A tryptophan on one helix of succinate dehydrogenase assembly factor 2 from Algiphilus marks the site addressed here, a mix of hydrophobic and charged side chains. The binder is a nanobody, with residues numbered sequentially along each chain. All structures and effects on binding below come from computation, not from experiment.

Target sequence: MRRYTGRMTDTSIPRELRWRLRRGMKELDLVLTRWAEDCYAEASDESRQAFHALLDQEDPDLWSWLMGYRPPPPGVIADMIDDLRRYR

Starting binder: EVQLLESGGGEVQPGGSLRLSCAASGFTISSDVTSWYRQAPGKQREWVSTILSGGDTYYAESVKGRFTISRDNAKNTLYLQMSSLRAEDTAVYYCAKLDLAFIVNNEDLASWGQGTLVTVKP

Each candidate mutates the current lead, the best binder so far. Target residues are always identified as such.

## Candidate 1: Phe102→Trp

Taken alone, Phe102→Trp is predicted to bind about as tightly as the current lead. Both rings at this CDR3 position rest against target Arg88, so the larger one seems to add nothing. Phe102 stays.

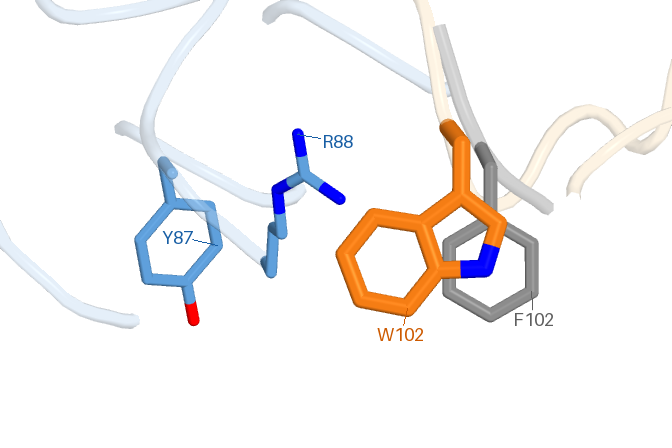
Phe102→Trp near target Tyr87 and Arg88, with the old side chain gray, the new one orange and target residues blue. Throughout, dashed lines are the polar contacts of just the one model drawn; the text goes by what most predictions agree on, which may be fewer bonds.

## Candidate 2: Leu52→Tyr

The Leu52→Tyr variant's predicted affinity sinks far below the current lead's. In CDR2, Leu52 lies against target Met25 and Trp63. With tyrosine the binder cannot be placed reliably, perhaps because the rigid ring overfills this hydrophobic spot. Leucine stays.

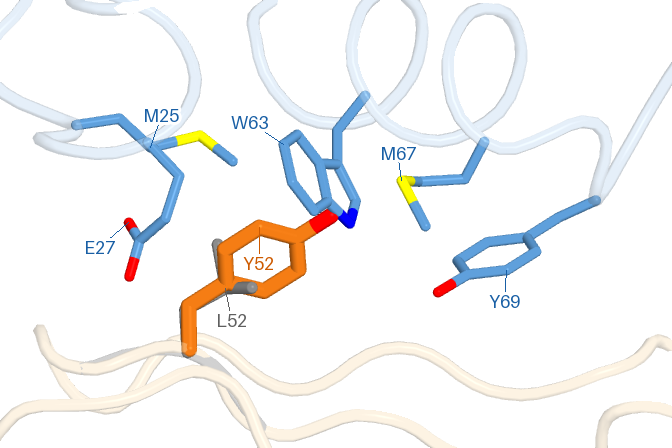
Leu52→Tyr, overlaid on the earlier pose, with target Met25 and Trp63.

## Candidate 3: Val33→Asn + Phe102→Trp

With Val33→Asn + Phe102→Trp on the binder, computed affinity decreases. Val33, in CDR1, originally touches target Glu27, and Phe102 target Arg88; the variant has no dependable pose and is dropped. Since Trp102 alone is neutral, the polar asparagine is the likelier cause.

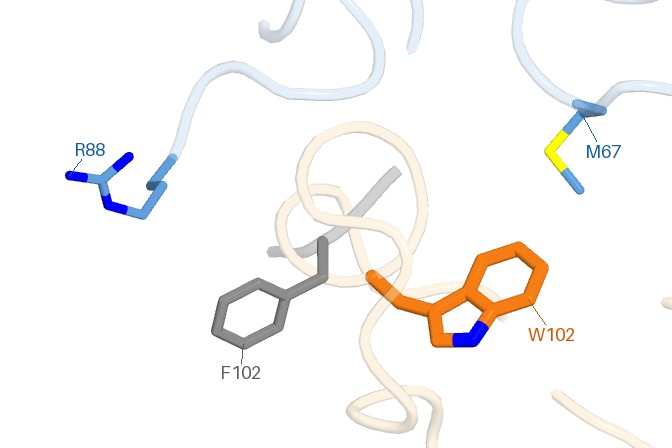
Phe102→Trp with target Met67 and Arg88.

## Candidate 4: Val33→Ile + Leu109→Tyr

The prediction classes Val33→Ile + Leu109→Tyr as affinity-neutral. Ile33 keeps the contact with target Glu27 and, like binder Leu100, now reaches target Trp63. Position 109 in CDR3 makes no lasting contact either way. Extra contacts need not mean improvement, and the current lead stands.

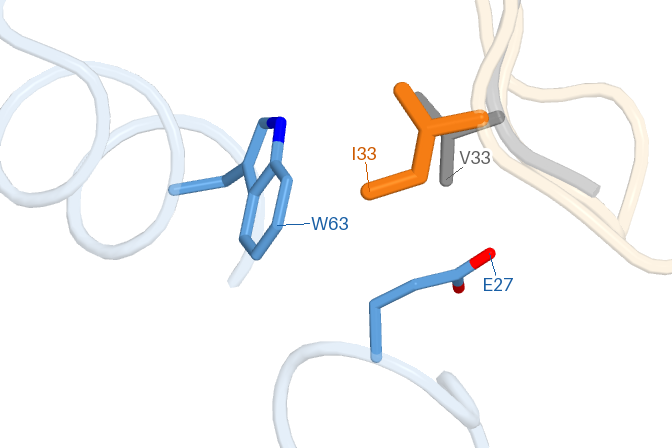
Val33→Ile with target Glu27 and Trp63.

## Candidate 5: Ile103→Asp

In this model, Ile103→Asp appears to leave the binder worse at binding. Ile103 in CDR3 leans on target Val31, whereas the aspartate variant finds no clear placement. A charge probably suits this nonpolar partner poorly, and isoleucine remains.

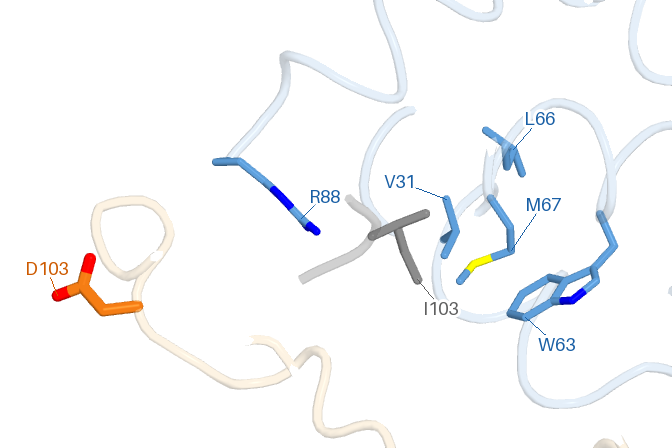
Ile103→Asp, overlaid on the earlier pose, with target Val31, Trp63 and Leu66.

## Candidate 6: Thr50→Val

On its own, Thr50→Val is expected to bind less tightly than the current lead. Thr50 in CDR2 both touches and hydrogen-bonds to target Tyr69. Valine is similar in shape but lacks the hydroxyl, which may explain its uncertain pose. Threonine stays.

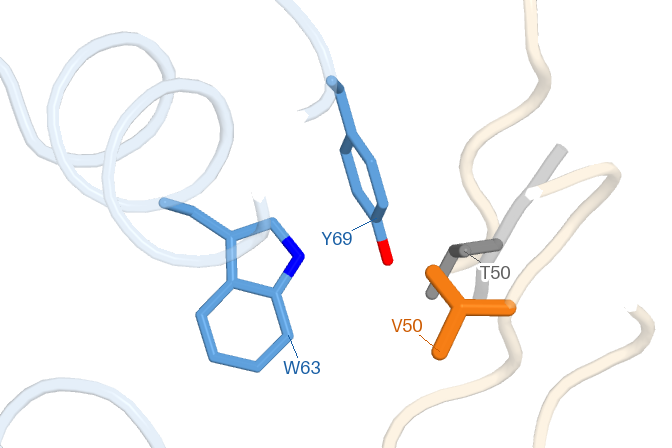
Thr50→Val with target Trp63 and Tyr69.

## Candidate 7: Phe102→Arg + Asn105→Leu

The modelled affinity of Phe102→Arg + Asn105→Leu rises above the current lead's. Arg102 gives up phenylalanine's contact with target Arg88 and finds no steady partner. Leu105 takes that contact over, where asparagine only grazed target Met67 and Arg85. A hydrophobic side chain at this CDR3 position plausibly helps, though neither mutation is tested alone. Both are carried forward.

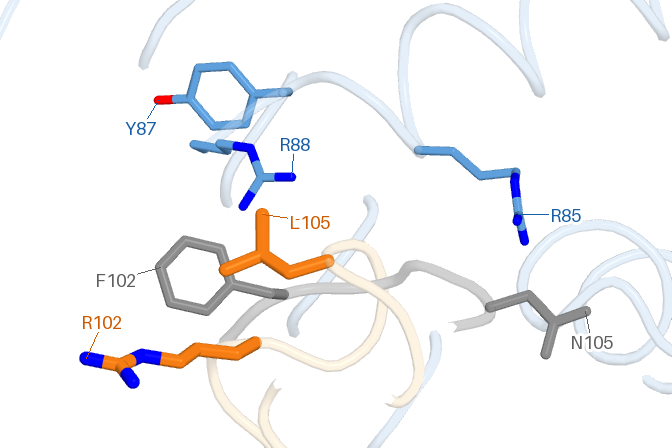
Phe102→Arg + Asn105→Leu with target Arg85 and Arg88, the old binder overlaid on the new pose.

## Candidate 8: Val104→Ile + Leu105→Asn

With Val104→Ile + Leu105→Asn, predicted affinity decreases. Val104 sits against target Val31 and Leu84, while isoleucine merely brushes target Leu66 and Arg85. Position 105 trades target Arg88 for Arg85. Poorer hydrophobic packing at either CDR3 position could be responsible, and neither mutation is kept.

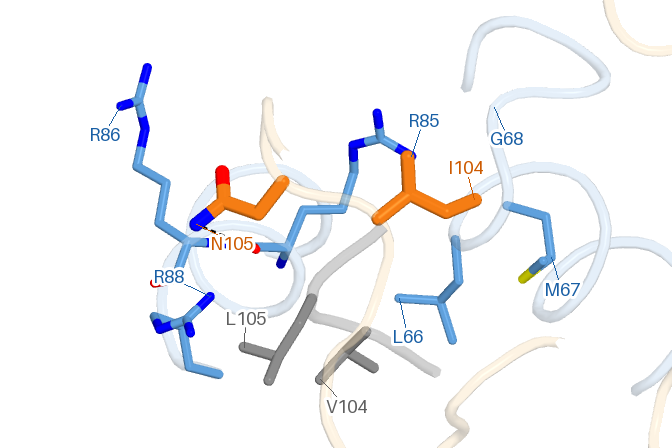
Val104→Ile + Leu105→Asn with target Leu66, Arg85 and Arg88, the old binder overlaid on the new pose.

## Candidate 9: Asp32→Tyr + Tyr58→Leu

Asp32→Tyr + Tyr58→Leu is computed to be affinity-enhancing. In CDR1, Tyr32 meets target Lys26, where aspartate had no stable partner. In CDR2, Leu58 keeps target Pro60 but releases target Trp63 and Tyr69.

The binder also shifts. Ser53 loses its hydrogen bonds to target Glu27, while the Val33 backbone gains one. Framework Tyr37 now hydrogen-bonds to target Tyr69, and Leu52 reaches target Pro60. The benefit may lie in this reseating as a whole. Both mutations join the current lead.

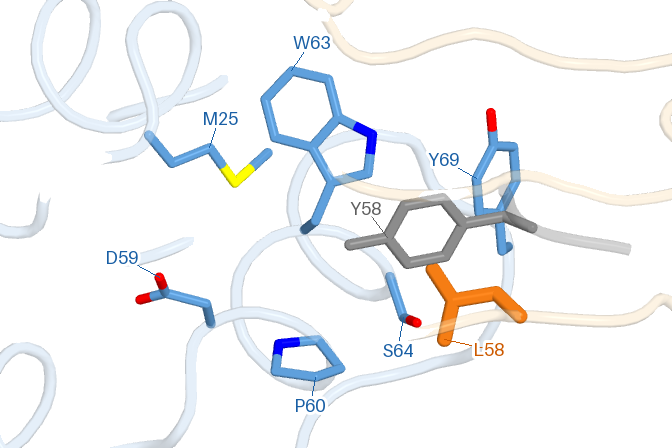
Tyr58→Leu with target Pro60, Trp63 and Tyr69.

## Candidate 10: Val33→Ile + Leu58→Tyr

In this model, Val33→Ile + Leu58→Tyr appears to leave the binder far worse at binding. Val33 now nestles among target Met25, Glu27 and Trp63, with Leu58 on target Pro60. Enlarging both yields no convincing pose, possibly through crowding, and the pair is discarded.

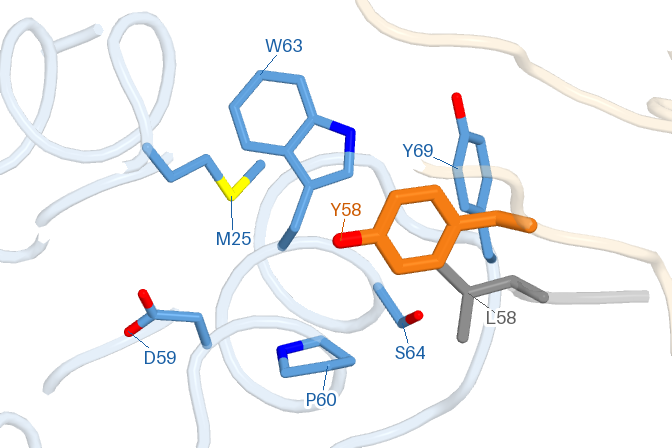
Leu58→Tyr with target Pro60, Trp63 and Tyr69.

## Candidate 11: Ser53→Val

Taken alone, Ser53→Val is predicted to bind far less tightly than the current lead. Ser53 in CDR2 only skims target Gly24 and Met25, yet valine leaves the pose unresolved. There may be no room for a branched, nonpolar group beside that loop. Serine stays.

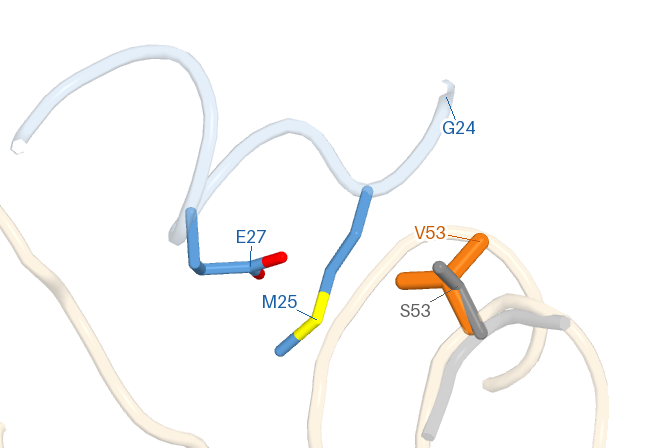
Ser53→Val with target Gly24, Met25 and Glu27.

## Candidate 12: Val33→Ile

The Val33→Ile variant's computed affinity falls far below the current lead's. Isoleucine keeps all of valine's contacts, but Tyr32 loses target Lys26 and Tyr37 loses its bond to target Tyr69. The extra carbon, tolerated in candidate 4, seems to disturb the shifted pose. Valine stays.

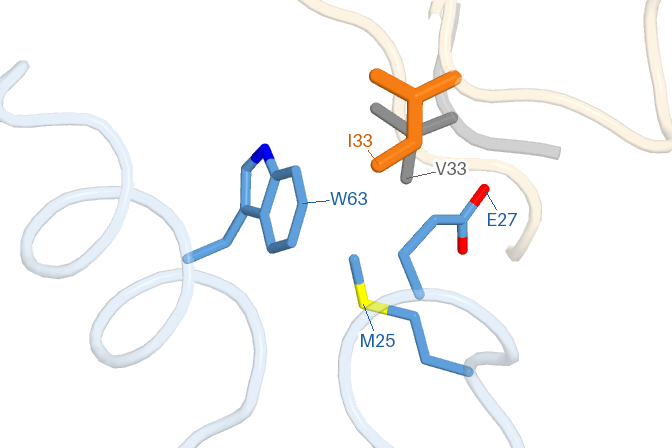
Val33→Ile with target Met25, Glu27 and Trp63.

## Candidate 13: Leu98→Met

With Leu98→Met, predicted affinity roughly matches the current lead's. Either CDR3 side chain touches target Trp63 and Met67. As the pose shifts, Leu100 exchanges target Lys26 for Val31, Trp63 and Leu66, while Ile103 loses target Val31 and Leu105 target Leu66. Gains and losses apparently cancel, and Leu98 remains.

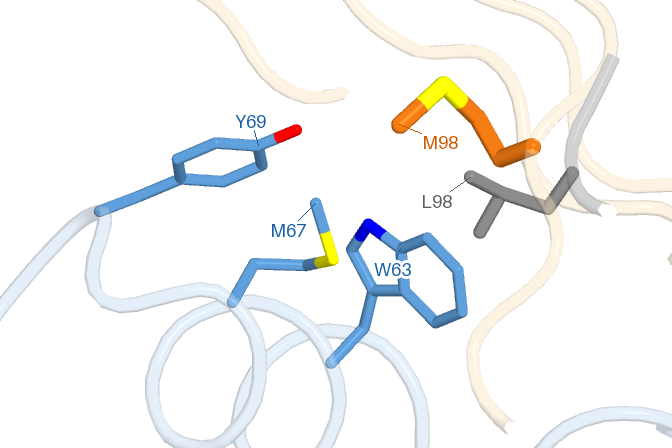
Leu98→Met with target Trp63, Met67 and Tyr69.

## Candidate 14: Leu58→Tyr + Leu105→Asn

The prediction classes Leu58→Tyr + Leu105→Asn as strongly affinity-reducing. Tyr58 adds a contact with target Trp63, but Asn105 scarcely reaches target Arg85, where leucine covered target Val31, Leu66 and Arg85. The pose moves, restoring Ser53's bonds to target Glu27 and undoing the gains of Tyr32, Val33 and Tyr37 from candidate 9. This suggests that one or both leucines support the newer pose, and both stay.

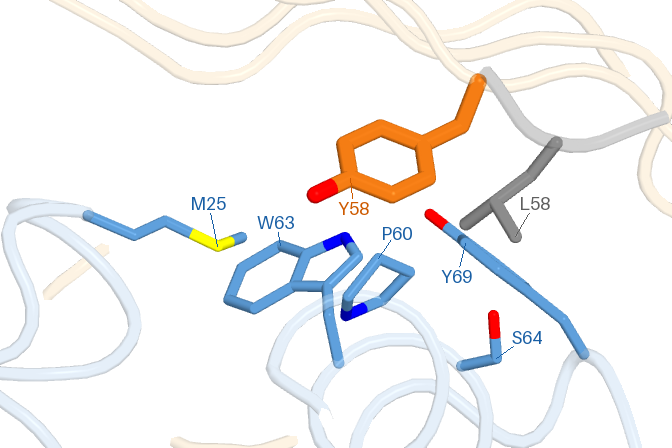
Leu58→Tyr with target Met25, Pro60 and Trp63.

## Candidate 15: Val33→Ile + Leu105→Asn

As modelled, Val33→Ile + Leu105→Asn leaves the binder much worse at binding. Ile33 lacks the backbone bond to target Glu27, Asn105 loses leucine's contacts, Tyr37 releases target Tyr69, and Ile103 leaves target Val31. New contacts from Val104 to target Leu30 and Arg34 seem not to compensate. Ile33 alone could explain the loss, and the pair is dropped.

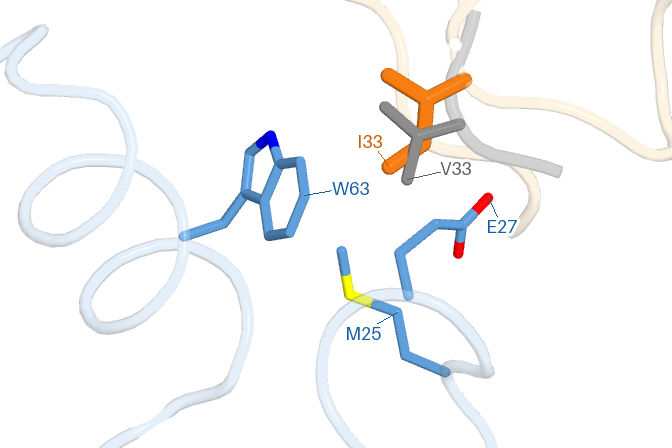
Val33→Ile beside target Met25, Glu27 and Trp63.

## Candidate 16: Tyr32→Arg

By itself, Tyr32→Arg is expected to bind more tightly than the current lead. Packing against target Lys26 gives way to a salt bridge with target Glu27. Pairing opposite charges probably accounts for the gain, and Arg32 is carried forward.

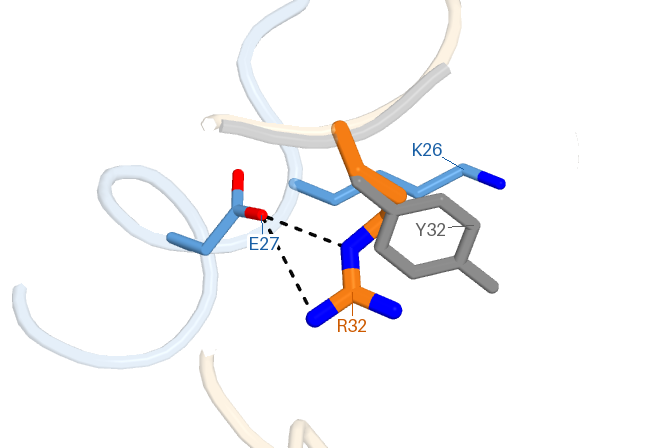
Tyr32→Arg with target Lys26 and Glu27.

## Candidate 17: Val33→Thr + Asn106→Ser

The predicted affinity of Val33→Thr + Asn106→Ser stays about level with the current lead's. Threonine, close to valine in size, keeps target Met25 and the backbone bond to target Glu27. It adds another hydrogen bond to that glutamate, perhaps offsetting its lost packing on target Trp63 and Ile103's on target Val31. Position 106 in CDR3 only grazes target Arg88 either way. Neither mutation is kept.

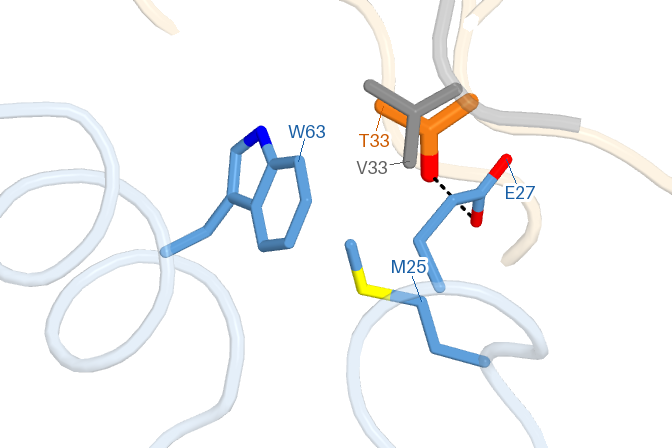
Val33→Thr with target Met25, Glu27 and Trp63.

## What the target wants

The best design is candidate 16, carrying Asp32→Arg + Tyr58→Leu + Phe102→Arg + Asn105→Leu. It is predicted to bind far better than the start, with moderate confidence in its interface.

Final binder: EVQLLESGGGEVQPGGSLRLSCAASGFTISSRVTSWYRQAPGKQREWVSTILSGGDTLYAESVKGRFTISRDNAKNTLYLQMSSLRAEDTAVYYCAKLDLARIVLNEDLASWGQGTLVTVKP

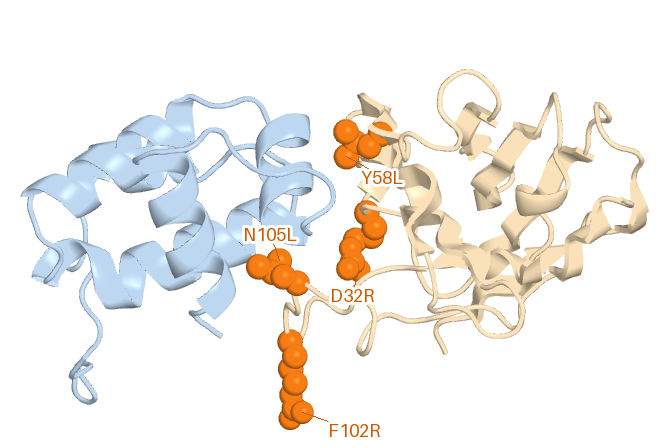
The final complex, with the target pale blue, the binder pale orange and side chains that differ from the start as orange spheres.

The predictions favor engaging target Glu27 with a positive side chain at binder position 32 and the backbone of a valine-sized residue at 33. They favor aliphatic packing around target Met25, Pro60 and Trp63, from leucines at 52 and 58 and leucine or methionine at 98. In CDR3, hydrophobic Ile103 covers target Leu30 and Val31, while Leu105 covers target Leu66, Met67 and Arg85. The framework aromatics Tyr37 and Trp47 hold target Tyr69.

The same predictions argue against tyrosine at binder position 52, valine at 50 or 53, aspartate at 103 and probably asparagine at 33 or 105. In the final pose, they also argue against isoleucine at 33, where a single extra carbon appears to be too much.